# Mutating a minibinder against a Meloidogyne enterolobii glucuronosyltransferase

The surface covered by this binder, on a glucuronosyltransferase from the root-knot nematode Meloidogyne enterolobii, combines β-strands, loops and helices bearing phenylalanines. The binder has 74 residues, folded into a helix and four strands.

Target sequence: MSRLQVSYASSFSSPSVPVKYLSEKNENKYFLEKAKVKLFVTHGGQNSFNEILKAGVPMIVIPFFGDQLFNATIAEYLGIGLSIKPGDFIEKFQEAFNKIMDKRLLIRPSSYQKNAQEIAKTIKKLIEDKLTFSLTLLKRL

Starting binder sequence: MTRYIVDINGVDLEVILDDEGFSDEFIEEIIAVIVEVLAEQIKKFIDDKKVSRRKIKIIDDNGDYFFEVDIEKV

Backbone model:
Amino acid sequence: MSRLQVSYASSFSSPSVPVKYLSEKNENKYFLEKAKVKLFVTHGGQNSFNEILKAGVPMIVIPFFGDQLFNATIAEYLGIGLSIKPGDFIEKFQEAFNKIMDKRLLIRPSSYQKNAQEIAKTIKKLIEDKLTFSLTLLKRL
Amino acid sequence: MTRYIVDINGVDLEVILDDEGFSDEFIEEIIAVIVEVLAEQIKKFIDDKKVSRRKIKIIDDNGDYFFEVDIEKV
Repeated sequence: MSRLQVSYASSFSSPSVPVKYLSEKNENKYFLEKAKVKLFVTHGGQNSFNEILKAGVPMIVIPFFGDQLFNATIAEYLGIGLSIKPGDFIEKFQEAFNKIMDKRLLIRPSSYQKNAQEIAKTIKKLIEDKLTFSLTLLKRL
Repeated sequence: MTRYIVDINGVDLEVILDDEGFSDEFIEEIIAVIVEVLAEQIKKFIDDKKVSRRKIKIIDDNGDYFFEVDIEKV
């Protein structure tokens, strides 16, 4: 385990705003509300893609070939993600991140986040309806 | 999987990199870009004067983090 202490505001290696090093804990007292926002970055393999769909989390897909390309298209069609070609990643990641996450990022969910949640709810409901139907059939036999 | 966790104004932003299909060299480029983008988000909030403290944590699959940026407006 290692920990790096860095005091920067404008870049990872270059300070441009006064920053105070902190060694304290108990940082959660100032914010009473807990909210969690997640984003997956994935190559779009079928197993990972299915798990992210069930998790209800938006994604950035960096597809190389095969099913990854198809899943990237699905993510964009459903409005739950964006695809970036591997050769374009460095240039386009920030734009894709800003598009998927609201510019004010942590005040309200983006449309991508809402869409991903709706897809996950639909999947959950379909699974539950299938189970309920199966139980109904068993009771009639 | 590598998790990048940023606490901004009581909201935990978690970026999760599913790195299993990437080369080690490509992974390093992805990490560098993700960290740069997250630092830019923190900079925006500090410049807007809406928040007084920020942290970026980079956490591996074991929950051990190997990088932390700690920013506070004074």

All structures were modelled, and computation rather than experiment decided whether a mutation strengthened binding, weakened it or left it alone. Each trial mutated the best binder so far, called the parent. The starting design could not be placed reliably on the target.

## Trial 1: A32P and V33T

A32P and V33T, in the binder's helix, brought a large predicted gain and made the new parent. The binder now had a defined position, with T33 against target F89 and F93, while P32 made no lasting contact. Threonine keeps a methyl group that can meet aromatic rings, and proline may have bent the helix, but neither mutation was tested alone.

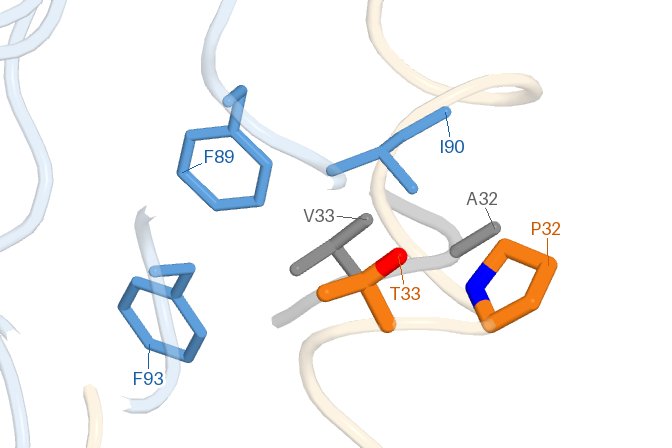
V33T and A32P near target F89, I90 and F93, with old side chains gray, new ones orange and target residues blue. These views use one predicted model apiece and draw its polar contacts as dashes; the discussion ignores those that don't recur across predictions.

## Trial 2: L17F and I59P

With L17F in strand 2 and I59P in strand 3, computed binding went down sharply. The parent's L17 had rested on target V41, I59 had no regular partner, and the variant lacked a reliable placement. Phenylalanine may have been too bulky, or proline, which has no backbone NH, may have disrupted the binder's sheet.

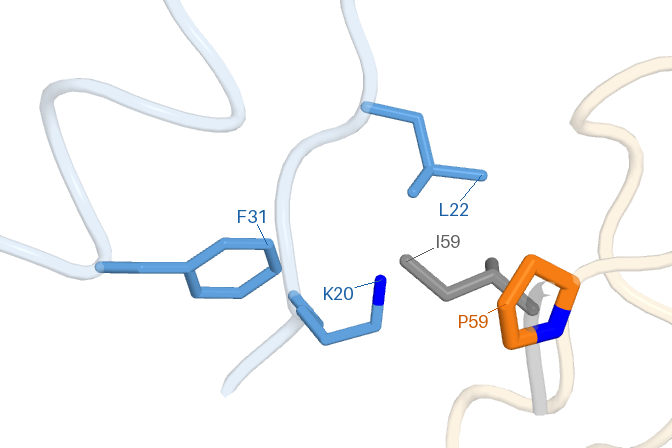
I59P overlaid on the parent's pose, with target K20, L22 and F31.

## Trial 3: F22E and F67L

F22E in a loop and F67L in strand 4 were predicted to impair binding severely. F22 had nestled among target T42, H43, I62 and F64, whereas F67 had no stable contact. No convincing complex remained, plausibly because a carboxylate suits that partly hydrophobic patch poorly.

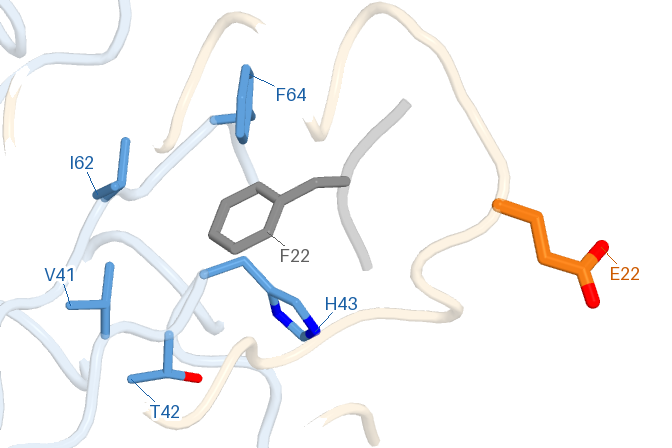
F22E overlaid on the parent's pose, with target T42, H43, I62 and F64.

## Trial 4: V11A and L17K

Predicted affinity was far lower with V11A and L17K, both in strand 2. V11 had lain against target V37 and L106, and L17 against target V41. Shrinking one hydrophobic side chain and charging the other may explain why the binder's position became uncertain.

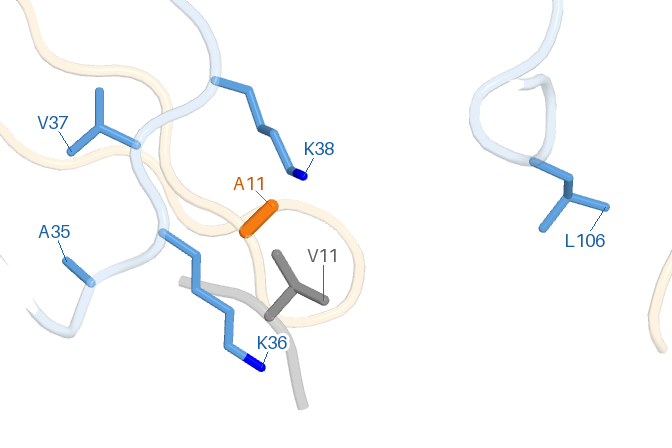
V11A with target V37, L106 and nearby residues.

## Trial 5: L13I, D47K and F67L

L13I, D47K and F67L left computed binding about the same, so the parent stayed. As the binder shifted, residue 13 in strand 2 traded target V37 and F97 for L105, and binder L67 reached target Y8. Loop residue 47 found no lasting partner with either charge. The gains and losses may have cancelled.

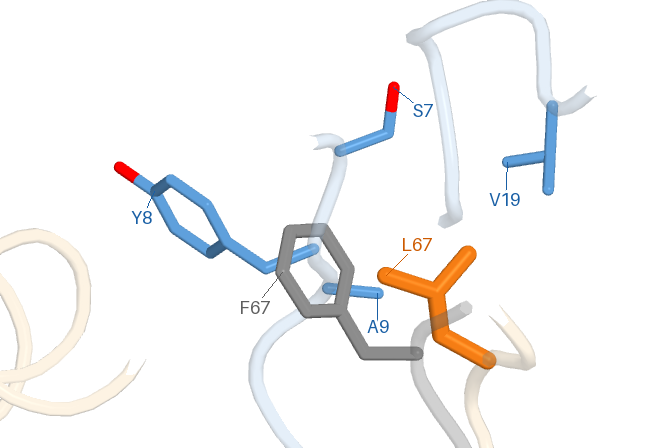
F67L with target S7, Y8 and A9, the parent overlaid on the new pose.

## Trial 6: V11D and T33V

V11D and the reversion T33V were expected to reduce affinity. V33 added target I90 to its contacts, but D11 lost target V37 and L106. The binder moved, breaking the salt bridge from its D7 to target K34 and the backbone hydrogen bond from its D12 to target V37. A charge at a hydrophobic site may have loosened strand 2.

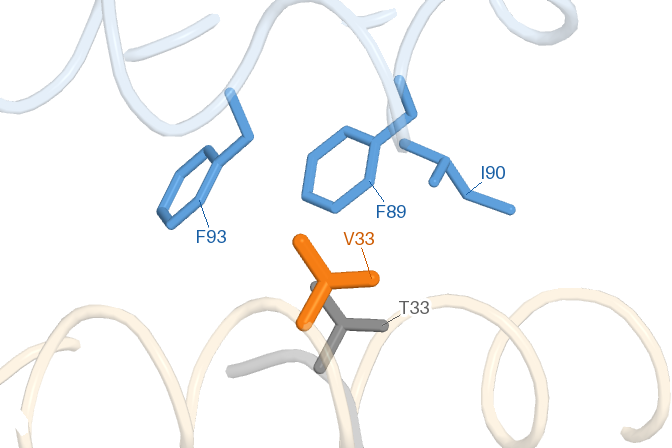
T33V with target F89, I90 and F93.

## Trial 7: V15A, K50E and V51A

A large predicted loss followed V15A, K50E and V51A, leaving no dependable binding mode. V15 in strand 2 had only grazed target L39, V41 and F97, and the two strand 3 residues had no persistent contacts. The interface explains little here, though the alanines may have weakened the binder's own core.

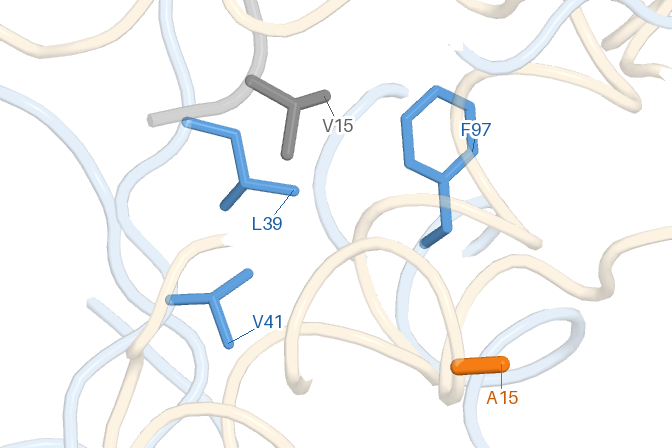
V15A overlaid on the parent's pose, with target L39, V41 and F97.

## Trial 8: R53Q and V74I

Predicted affinity was essentially unchanged by R53Q and V74I, and neither was kept. Position 53 in strand 3 stayed out of the interface. The binder shifted and its terminal I74 brushed target L4, apparently too lightly to matter.

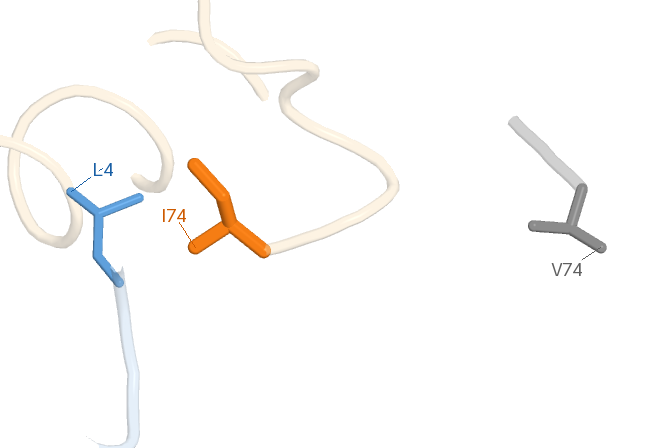
V74I with target L4, the parent overlaid on the new pose.

## Trial 9: L17Y, Q41M and D70N

Computed binding went far down with L17Y, Q41M and D70N, and the complex became ill defined. In the parent, L17 had met target V41, helix residue Q41 had leaned on target F97, and D70 in strand 4 had skimmed target V6, S7 and A9. Every replacement of L17 accompanied a large predicted loss, suggesting a preference for leucine, although none was isolated.

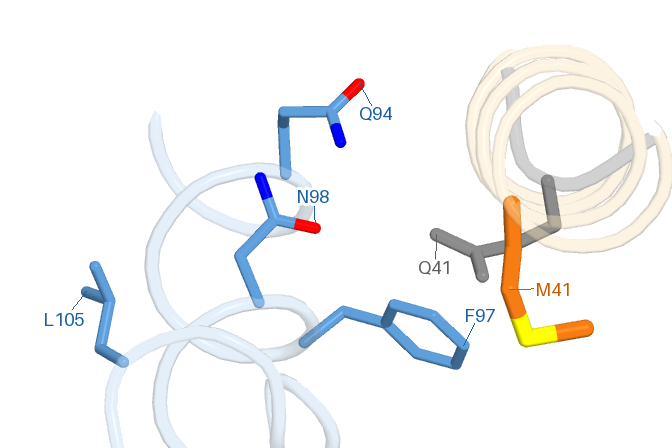
Q41M with target Q94, F97, N98 and L105.

## Trial 10: D12T and I71L

D12T and I71L gave a predicted loss. In strand 2, T12 kept the backbone hydrogen bonds to target A35 and V37 and the contact with target K36, but gave up aspartate's packing and salt bridge with target K34. Residue 71 in strand 4 engaged the target in neither design, so the missing charge is the likelier cause.

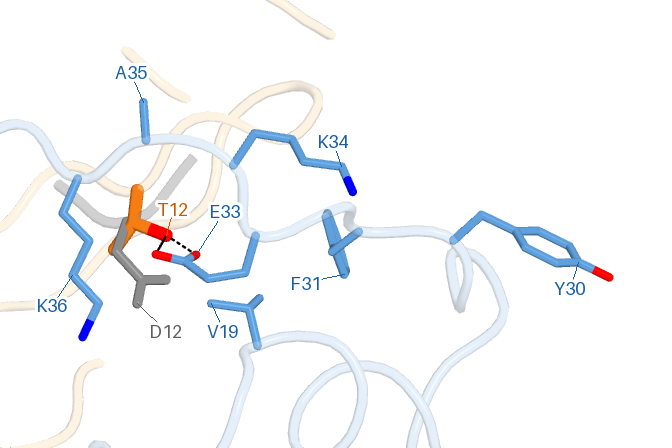
D12T with target K34, A35, K36 and their surroundings.

## Trial 11: I34W and K55W

I34W and K55W were expected to reduce affinity greatly. Helix residue I34 had fitted against target F89 and F93, while K55 in strand 3 had no regular partner. The variant could not be placed with confidence, perhaps because tryptophan crowded the helix away from those rings.

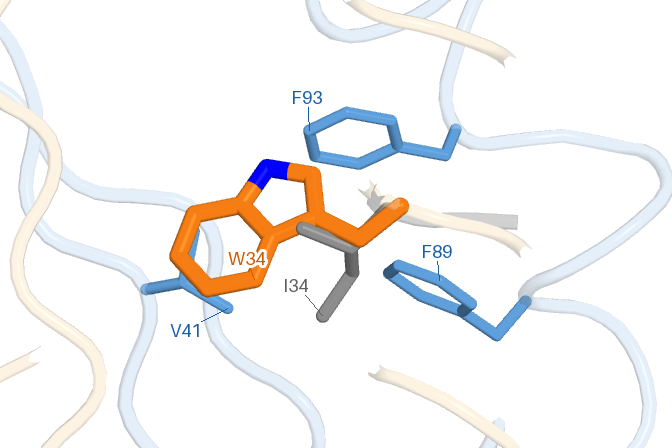
I34W with target V41, F89 and F93.

## Trial 12: V37T, D64N and F66E

V37T, D64N and F66E were predicted to improve binding, and all were carried forward. In the helix, T37 retained valine's contacts with target F93, Q94 and F97. In strand 4, N64 brushed target S11 and S13, and residue 66 left target L22 for light contact with A9 and S10.

The binder also shifted, bringing its V15, E36 and K43 against target F97, L4 and S2, respectively. The benefit may lie in this repositioning, but no single mutation can be credited.

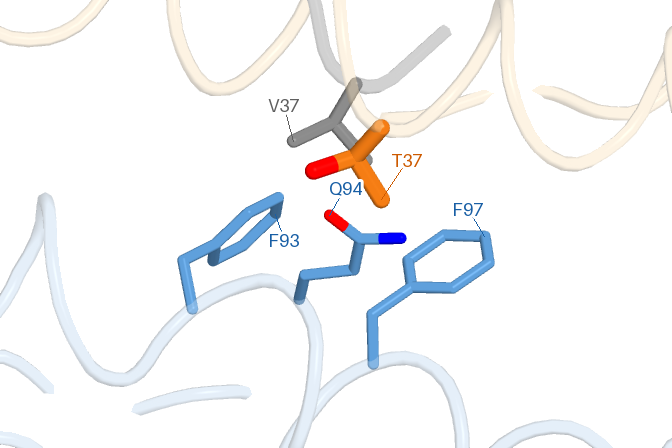
V37T with target F93, Q94 and F97.

## Trial 13: I16V and I30M

Computed binding held roughly level with I16V and I30M, and the parent was retained. In strand 2, V16 preserved the backbone hydrogen bonds to target L39 and V41 and still touched F40, but no longer K38. In the helix, M30 met target F89 as isoleucine had. A new salt bridge from binder E14 to target K36 may have offset losses such as binder V15 leaving target F97.

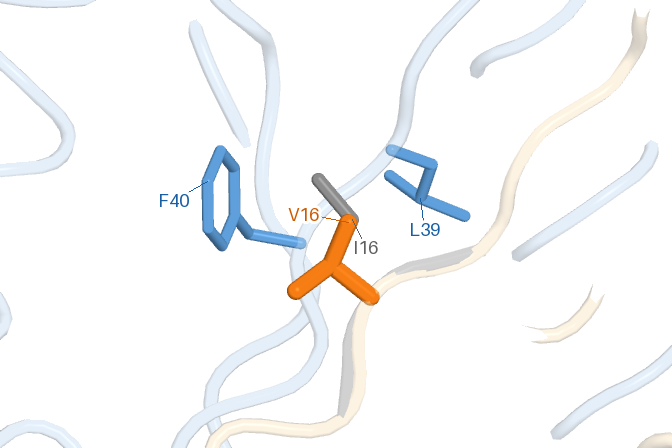
I16V with target L39 and F40, the parent overlaid on the new pose.

## Trial 14: D7A and E66R

Predicted affinity was lower with D7A and E66R. Alanine removed strand 1's salt bridge to target K34, and R66 lost the light contact with target A9 and S10. Binder E14 also switched a backbone hydrogen bond from target V37 to K38, hinting that the strand pairing had slipped. Either mutation could be responsible.

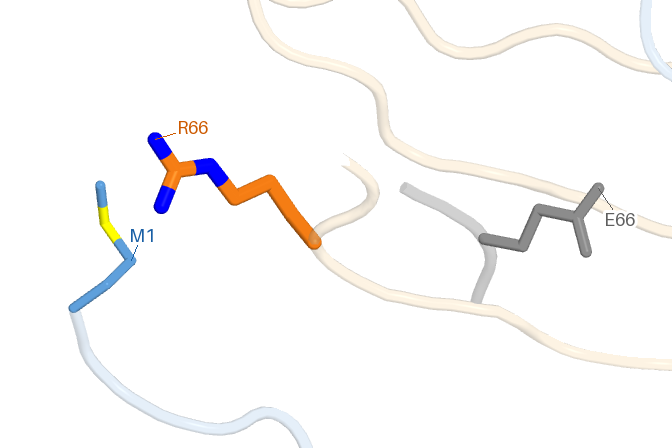
E66R with target M1, the parent overlaid on the new pose.

## Trial 15: I30M and F67L

With I30M and F67L, computed binding went up, and this variant became the parent. L67 kept target Y8 and added V6. M30 stayed on target F89, which gained binder F26 as a neighbor and lost binder I34. Both mutations had appeared earlier without a predicted gain, so their value probably depended on each other or on the surrounding sequence.

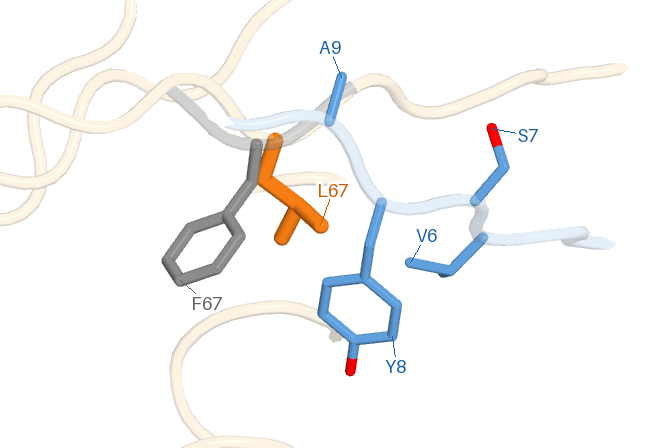
F67L with target V6, S7, Y8 and A9.

## Trial 16: Y4I and K57Y

Y4I in strand 1 and K57Y in strand 3 produced a large predicted loss. Residue 4 remained outside the interface, while Y57 and binder I5 reached target F31. The binder shifted, and its K44 lost a hydrogen bond to target N98. With new packing appearing too, the contacts do not readily explain so steep a drop.

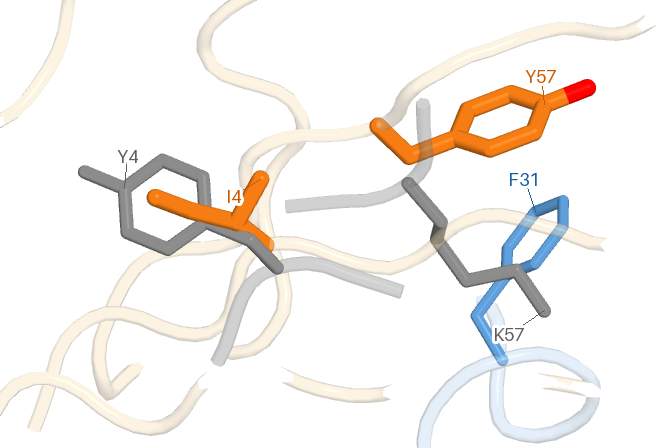
K57Y and Y4I with target F31, the parent overlaid on the new pose.

## Trial 17: T33V, N64D and E66F

The reversions T33V, N64D and E66F were predicted to impair binding greatly. V33 again added target I90, but D64 lost light contact with target S11 and F12, and F66 lost the backbone hydrogen bond that the parent made to target A9. Strand 4 may have paired less well, though the helix mutation could also have contributed.

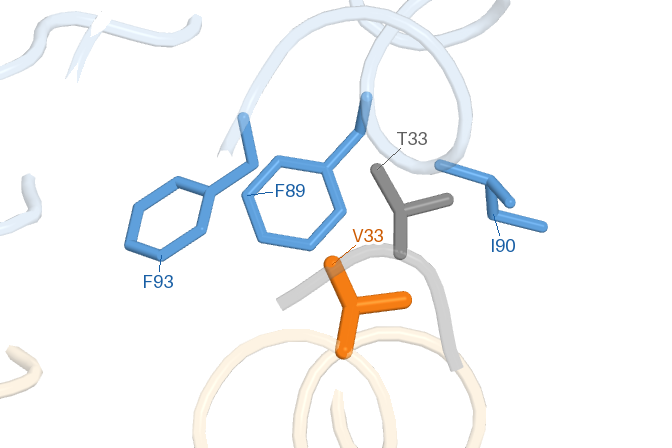
T33V with target F89, I90 and F93.

## The design with I30M, A32P, V33T, V37T, D64N, F66E and F67L

The best design came from trial 15, with predicted affinity far higher than at the start and a confidently modelled interface.

Final binder sequence: MTRYIVDINGVDLEVILDDEGFSDEFIEEMIPTIVETLAEQIKKFIDDKKVSRRKIKIIDDNGNYELEVDIEKV

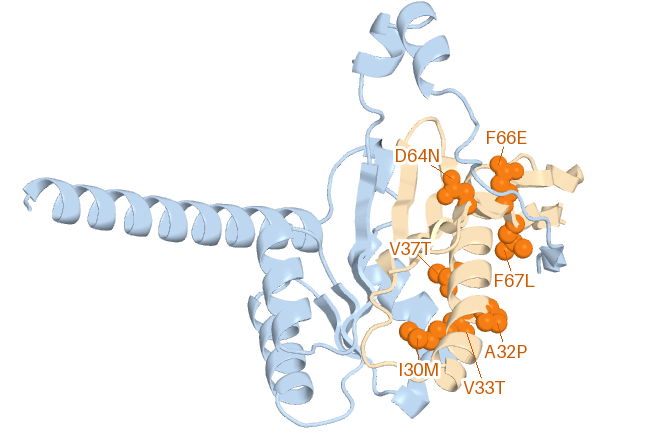
The final complex, with the target pale blue, the binder pale orange and side chains that differ from the start as orange spheres.

## What this target wants from a binder

The predictions favor backbone pairing along two stretches. Binder D12, E14, I16 and D18 hydrogen-bonded along target A35 to V41, while binder E66, E68, D70 and E72 followed target A9 back to R3. Acidic side chains at binder positions 7 and 12 appear to suit target K34.

They also favor covering target F89, F93 and F97 with a helix carrying threonines at 33 and 37 and aliphatic side chains at 30 and 34, here alongside P32. Aromatic binder residues F22 and F26 covered target I62 and F64, and binder V11, L17 and L67 supplied modestly sized hydrophobic contacts.

Because mutations always came in groups, the cautions are inferences. The predictions argue against charge at binder positions 11, 17 and 22, bulky rings at 17 and 34, proline within a strand, and removing the acids that face target K34.